Researcher: The target is a bacterial Pleckstrin homology domain-containing protein from Lactobacillaceae: MYNQITITPTELIVSPAGLDRLWAMKGAIRVPWRHVTGIFRDQGAFEERKGFRLPGTAIPGLYYAGSFFYDGQRRFYNVRRNSPIVVITLINEGYDRLILSVENPATVIERVTGHLLNEA

The starting nanobody, numbered sequentially, is: QVQLVESGGGLVQAGGSLRLSCAASGFLSSIYSINWFRRAPGKEREFVAAIKWSDDSTFYTDSVQGRFTISRDHAKNTVSLQMNSLRPEDTAVYYCAAKVVGPSSLLYYWGQGTRVTVSA

Modeller: All structures and binding changes here are computed predictions, not laboratory measurements.

Researcher: What would you expect from S104M/L106D/Y108F in the binder?

Modeller: Expect weaker binding. In the starting CDR3 loop, L106 packs against target T113, L116 and L117, Y108 rests on target T37, and S104 makes only glancing contacts. The variant has no reliable pose, and the three effects can't be separated here.

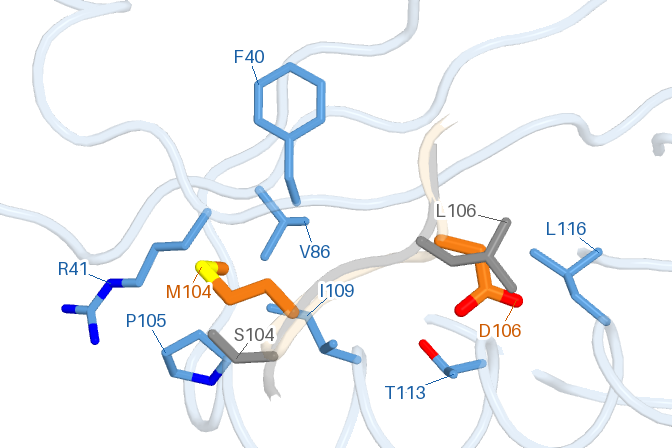
L106D and S104M overlaid on the parent's pose, old side chains gray and new orange, with target residues including F40, I109 and T113 in blue. Only one of the repeated predictions is pictured each time, with dashes for its possible hydrogen bonds; the discussion ignores those that don't recur across predictions.

Researcher: True or false: L106D alone strengthens binding.

Modeller: False; predicted binding weakens. The leucine lies against a target helix while its backbone hydrogen-bonds to target I39. Aspartate leaves the placement uncertain, probably because burying a charge beside target L116 and L117 is costly.

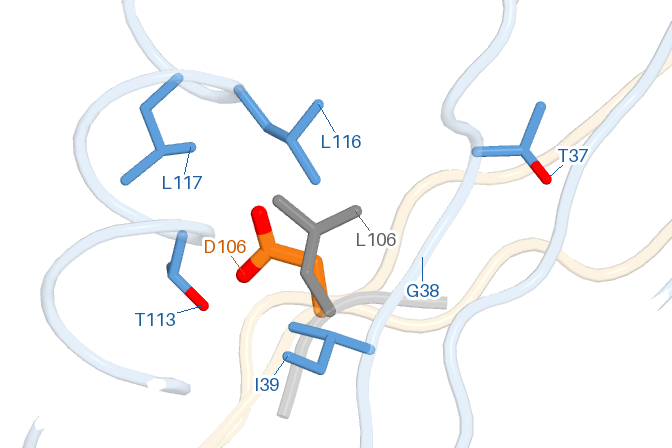
L106D overlaid on the parent's pose, near target I39, T113, L116 and L117.

Researcher: Is it true that L107R would leave binding unaffected?

Modeller: No, predicted binding rises sharply, and this becomes the parent. Both side chains lie against target F40, but arginine may add a favorable interaction between its positive charge and the aromatic ring. Elsewhere, binder E44 gains a salt bridge to target R34, and binder W110 meets target I91.

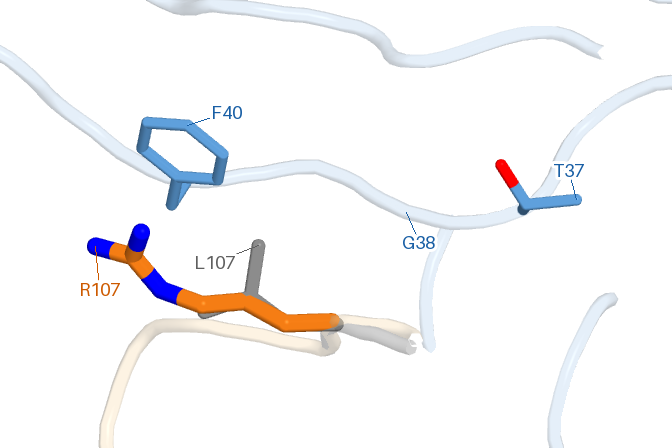
L107R beside target T37, G38 and F40.

Researcher: What should I expect from K99L/L106V/R107Q?

Modeller: Expect much weaker binding. The parent's K99, also in CDR3, hydrogen-bonds to the backbone of target L116 and E119, which a leucine side chain cannot do. The variant also shortens 106 and removes the charge at 107, and it has no dependable pose.

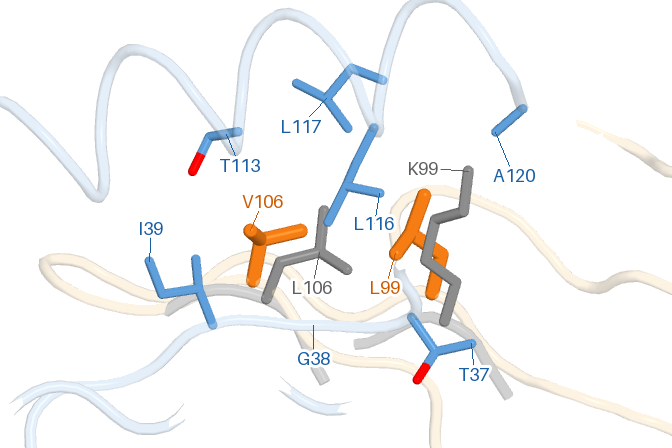
L106V and K99L with target I39, T113, L116, L117 and A120.

Researcher: True or false: K99M improves binding.

Modeller: False; modelled binding falls steeply, with no clear placement. Methionine is long and flexible like lysine but lacks its amino group, so the hydrogen bonds at the end of the target helix seem to be what matters.

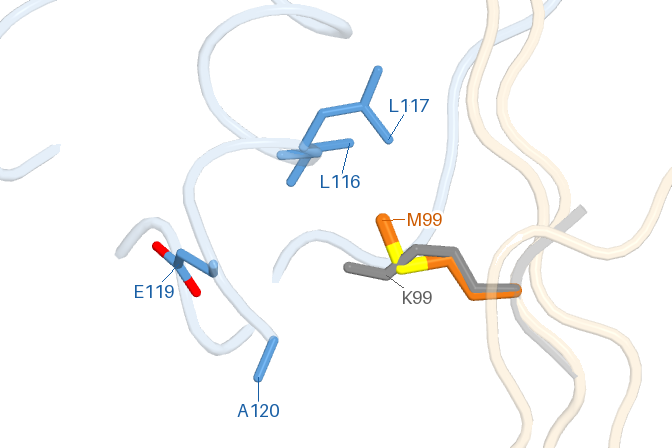
K99M overlaid on the parent's pose, near target L116, L117, E119 and A120.

Researcher: Would Y32L/L106Q/R107A leave binding unaffected?

Modeller: No, it is predicted to drop greatly. The binder gives up a CDR1 ring against target L117, turns 106 polar and loses most of the side chain covering target F40. No trustworthy pose remains to suggest which matters most.

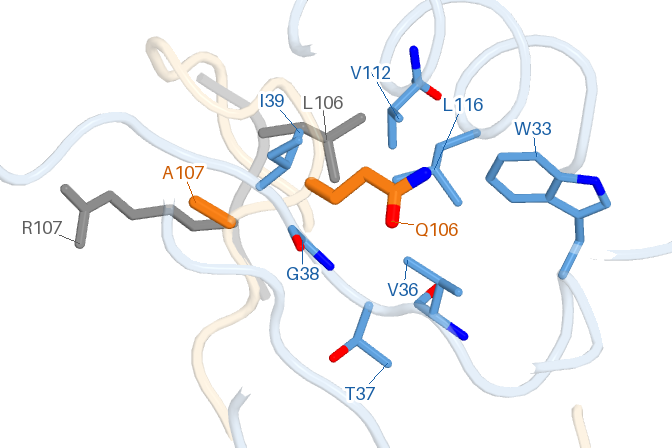
L106Q and R107A overlaid on the parent's pose, near target T37, G38, I39 and L116.

Researcher: What would you expect if S105L were applied?

Modeller: Much weaker predicted binding. The small CDR3 serine sits against target F40, and with leucine the binder finds no convincing position. Leucine may fit poorly there, though the contacts don't establish why.

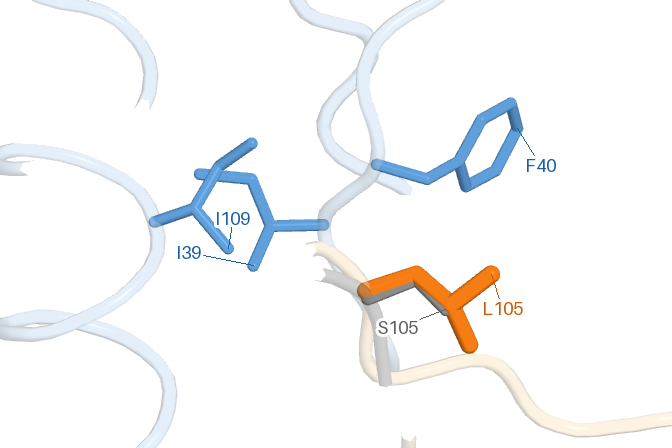
S105L beside target I39, F40 and I109.

Researcher: True or false: K99Y strengthens binding.

Modeller: False; computed binding is far weaker and the pose is unresolved. A rigid, neutral tyrosine probably can't reproduce lysine's bonds to the backbone of target L116 and E119, despite its hydroxyl.

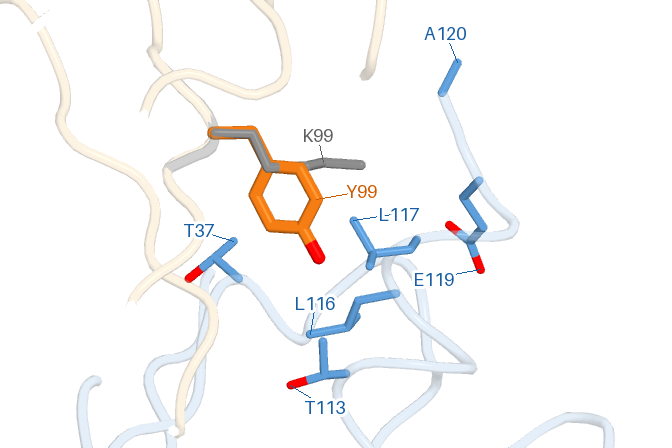
K99Y overlaid on the parent's pose, near target L116, L117, E119 and A120.

Researcher: Is it true that S105Y/L106Y/R107L would make no difference?

Modeller: No, predicted binding drops heavily. Binder Y105 and L107 still meet target F40, and Y106 keeps leucine's contacts while adding target T37 and G38. However, hydrogen bonds from binder K99 to target L116 and binder Y108 to target T37 disappear, as does W110's contact with target I91. Giving up R107 likely contributes.

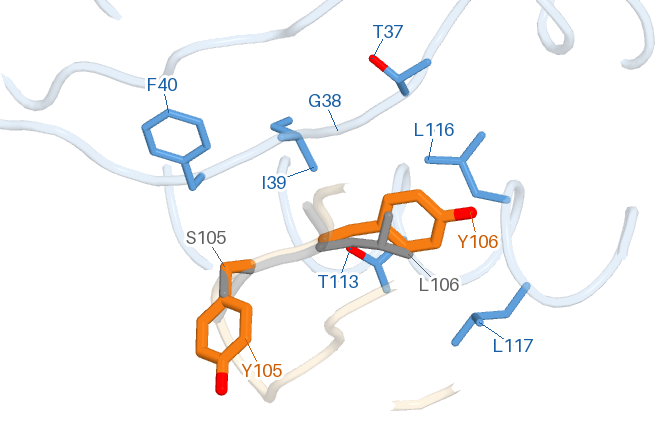
L106Y and S105Y with target T37, G38, F40, T113 and L116.

Researcher: What do you expect of Y32F/S104D/Y108F?

Modeller: Expect stronger binding; all three substitutions carry forward. Binder F32 still touches target L117, and F108 keeps its packing and backbone hydrogen bond with target T37, so neither hydroxyl appears necessary. D104, like serine, only grazes target I39, F40, R41 and I109. The contacts don't explain the gain, since binder E44 loses its bonds to target R34 and H35, and W110 leaves target I91.

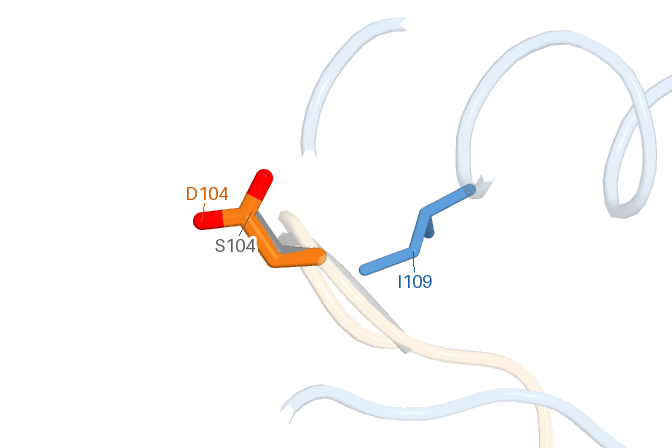
S104D near target I109.

Researcher: True or false: K99L/L106V/F108Y tightens binding.

Modeller: False; modelled binding weakens. Binder L99 touches target L117 but forfeits hydrogen bonds to target L116, E119 and A120. V106 no longer reaches target L117, while Y108 keeps the contacts with target T37. Gains elsewhere, including a backbone bond between binder D104 and target R41, apparently don't compensate.

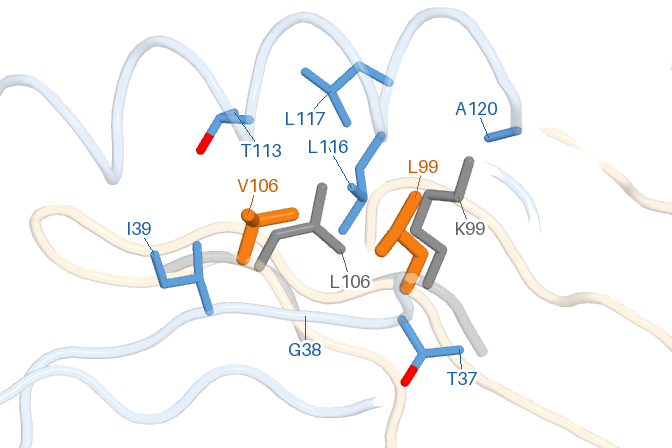
L106V and K99L with target T113, L116, L117 and A120.

Researcher: Would F108W leave binding as it is?

Modeller: No, a large drop is predicted. Binder F108 lies against target T37 with their backbones paired, whereas tryptophan yields no reliable pose. Both phenylalanine and tyrosine fit here, suggesting that the double ring is too bulky.

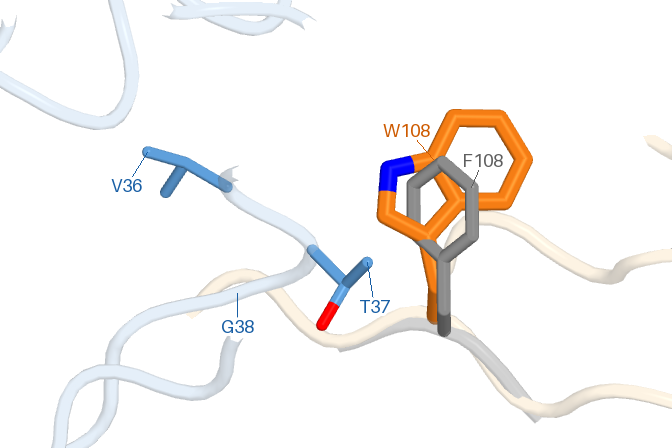
F108W beside target V36, T37 and G38.

Researcher: What would you expect from A50V/F59V/F108Y?

Modeller: Expect weaker binding. In CDR2, V50 gains contact with target A120, which position 59 only brushes before and after. Y108 retains the contacts with target T37, so there is no evident cause.

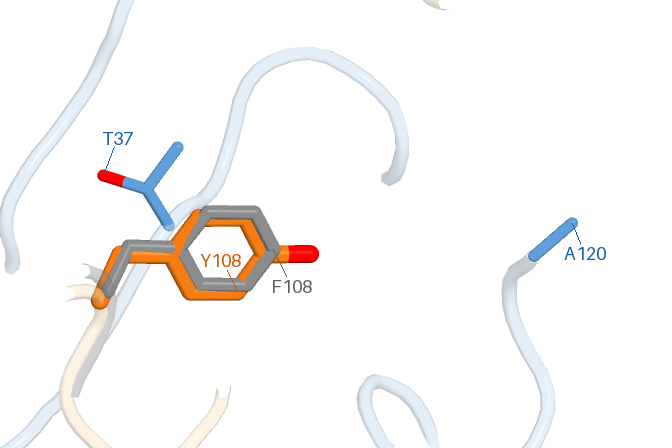
F108Y with target T37 and A120.

Researcher: True or false: N35L strengthens binding.

Modeller: True, predicted binding improves, making this the parent. Either CDR1 residue only skims target A120, and binder F47 loses its contact there. Leucine might pack better within the nanobody, but the interface contacts offer no explanation.

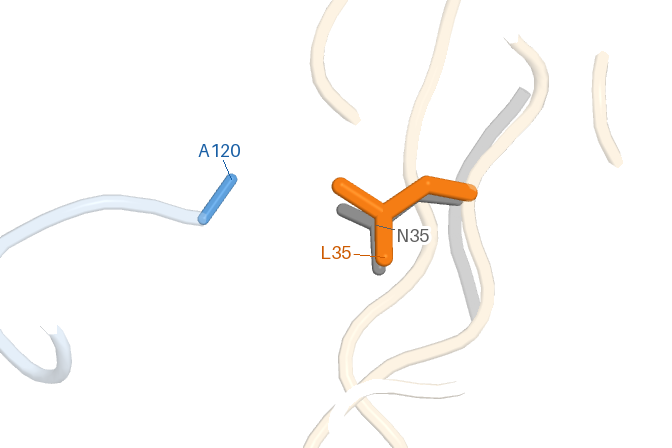
N35L near target A120.

Researcher: Is it true that V101I/R107Y/F108W would leave binding unchanged?

Modeller: No, computed binding falls sharply. The parent's V101, R107 and F108 rest on target L117, F40 and T37 respectively, and the variant can't be placed with confidence. F108W is harmful alone and could suffice, so the other substitutions can't be judged.

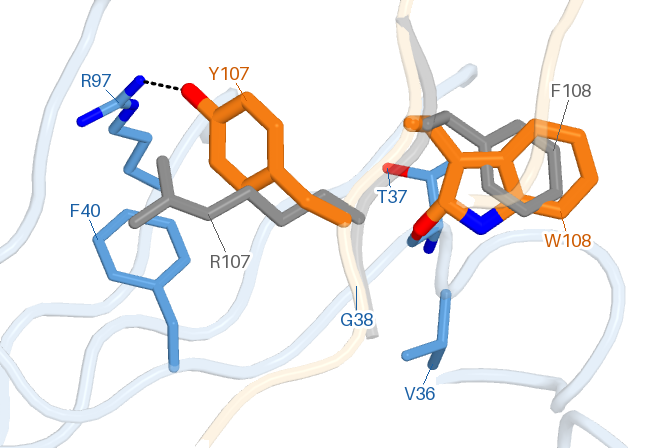
F108W and R107Y with target V36, T37, G38, F40 and R97.

Researcher: What should I expect from K99T?

Modeller: Expect far weaker binding, without a settled pose. Threonine can donate a hydrogen bond, but it is uncharged and probably too short to reach the backbone of target L116, E119 and A120 as lysine does.

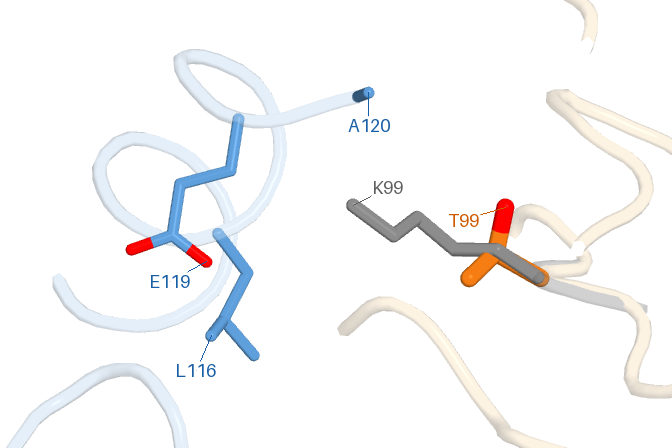
K99T overlaid on the parent's pose, near target L116, E119 and A120.

Researcher: True or false: K99I improves binding.

Modeller: False; predicted binding is much weaker, and the placement is again uncertain. Isoleucine's hydrocarbon side chain offers those backbone oxygens no partner, consistent with a need for lysine's charged tip.

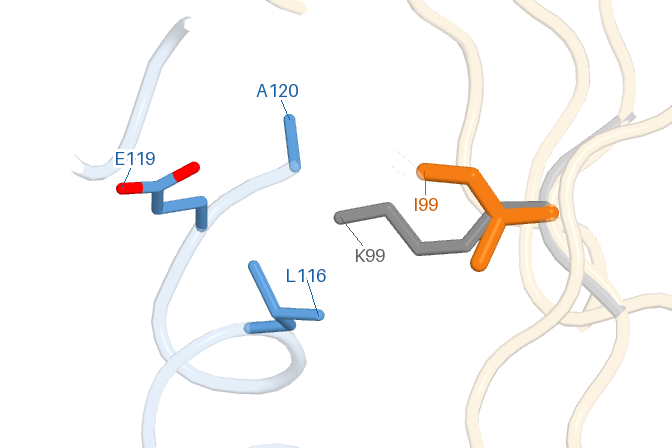
K99I overlaid on the parent's pose, near target L116, E119 and A120.

Researcher: Would S33G/S105D/L106V leave binding unaffected?

Modeller: No, modelled binding drops a long way. Binder G33 loses a faint contact with target A120, D105 puts a negative charge against target F40, and V106 trades target L117 for G38. Hydrogen bonds from binder K99 to target A120 and binder F108 to target T37 also vanish. No single substitution can be blamed.

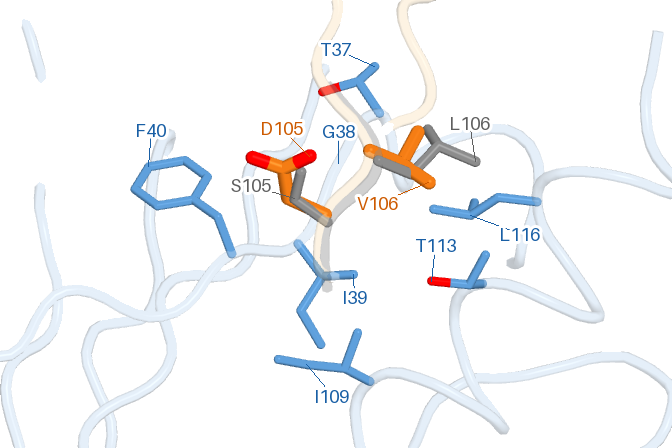
L106V and S105D with target G38, I39, F40, T113 and L116.

Researcher: Which design ranks best overall?

Modeller: The one carrying Y32F/N35L/S104D/L107R/Y108F, which has a confident interface and is predicted to bind far better than the start: QVQLVESGGGLVQAGGSLRLSCAASGFLSSIFSILWFRRAPGKEREFVAAIKWSDDSTFYTDSVQGRFTISRDHAKNTVSLQMNSLRPEDTAVYYCAAKVVGPDSLRFYWGQGTRVTVSA

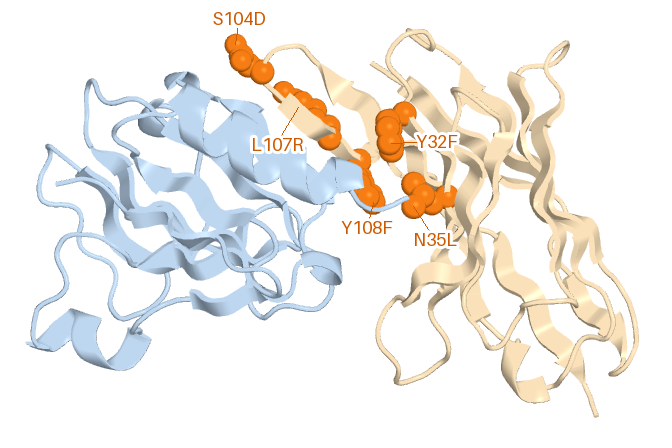
The whole final complex, target pale blue and binder pale orange, with side chains that differ from the start as orange spheres.

Researcher: What does this target want from a binder?

Modeller: The predictions favor a CDR3 that pairs its backbone with the target strand at T37 and I39 while covering the neighboring helix. They favor lysine at binder 99 to bond with the backbone at that helix's end, and leucine at 106 against target T113, L116 and L117. Serine at 105 and arginine at 107 suit target F40, and a single aromatic ring at 108 suits target T37.

Around that core, binder F32 and V101 cover target L117, binder F59 meets target A120, and framework F37, E44 and R45 engage target I91 and N92. Leucine is preferred at binder 35, whereas F32, D104 and F108 are supported as an improvement only together. The predictions argue against replacing K99, or introducing aspartate at 106, leucine at 105 or tryptophan at 108.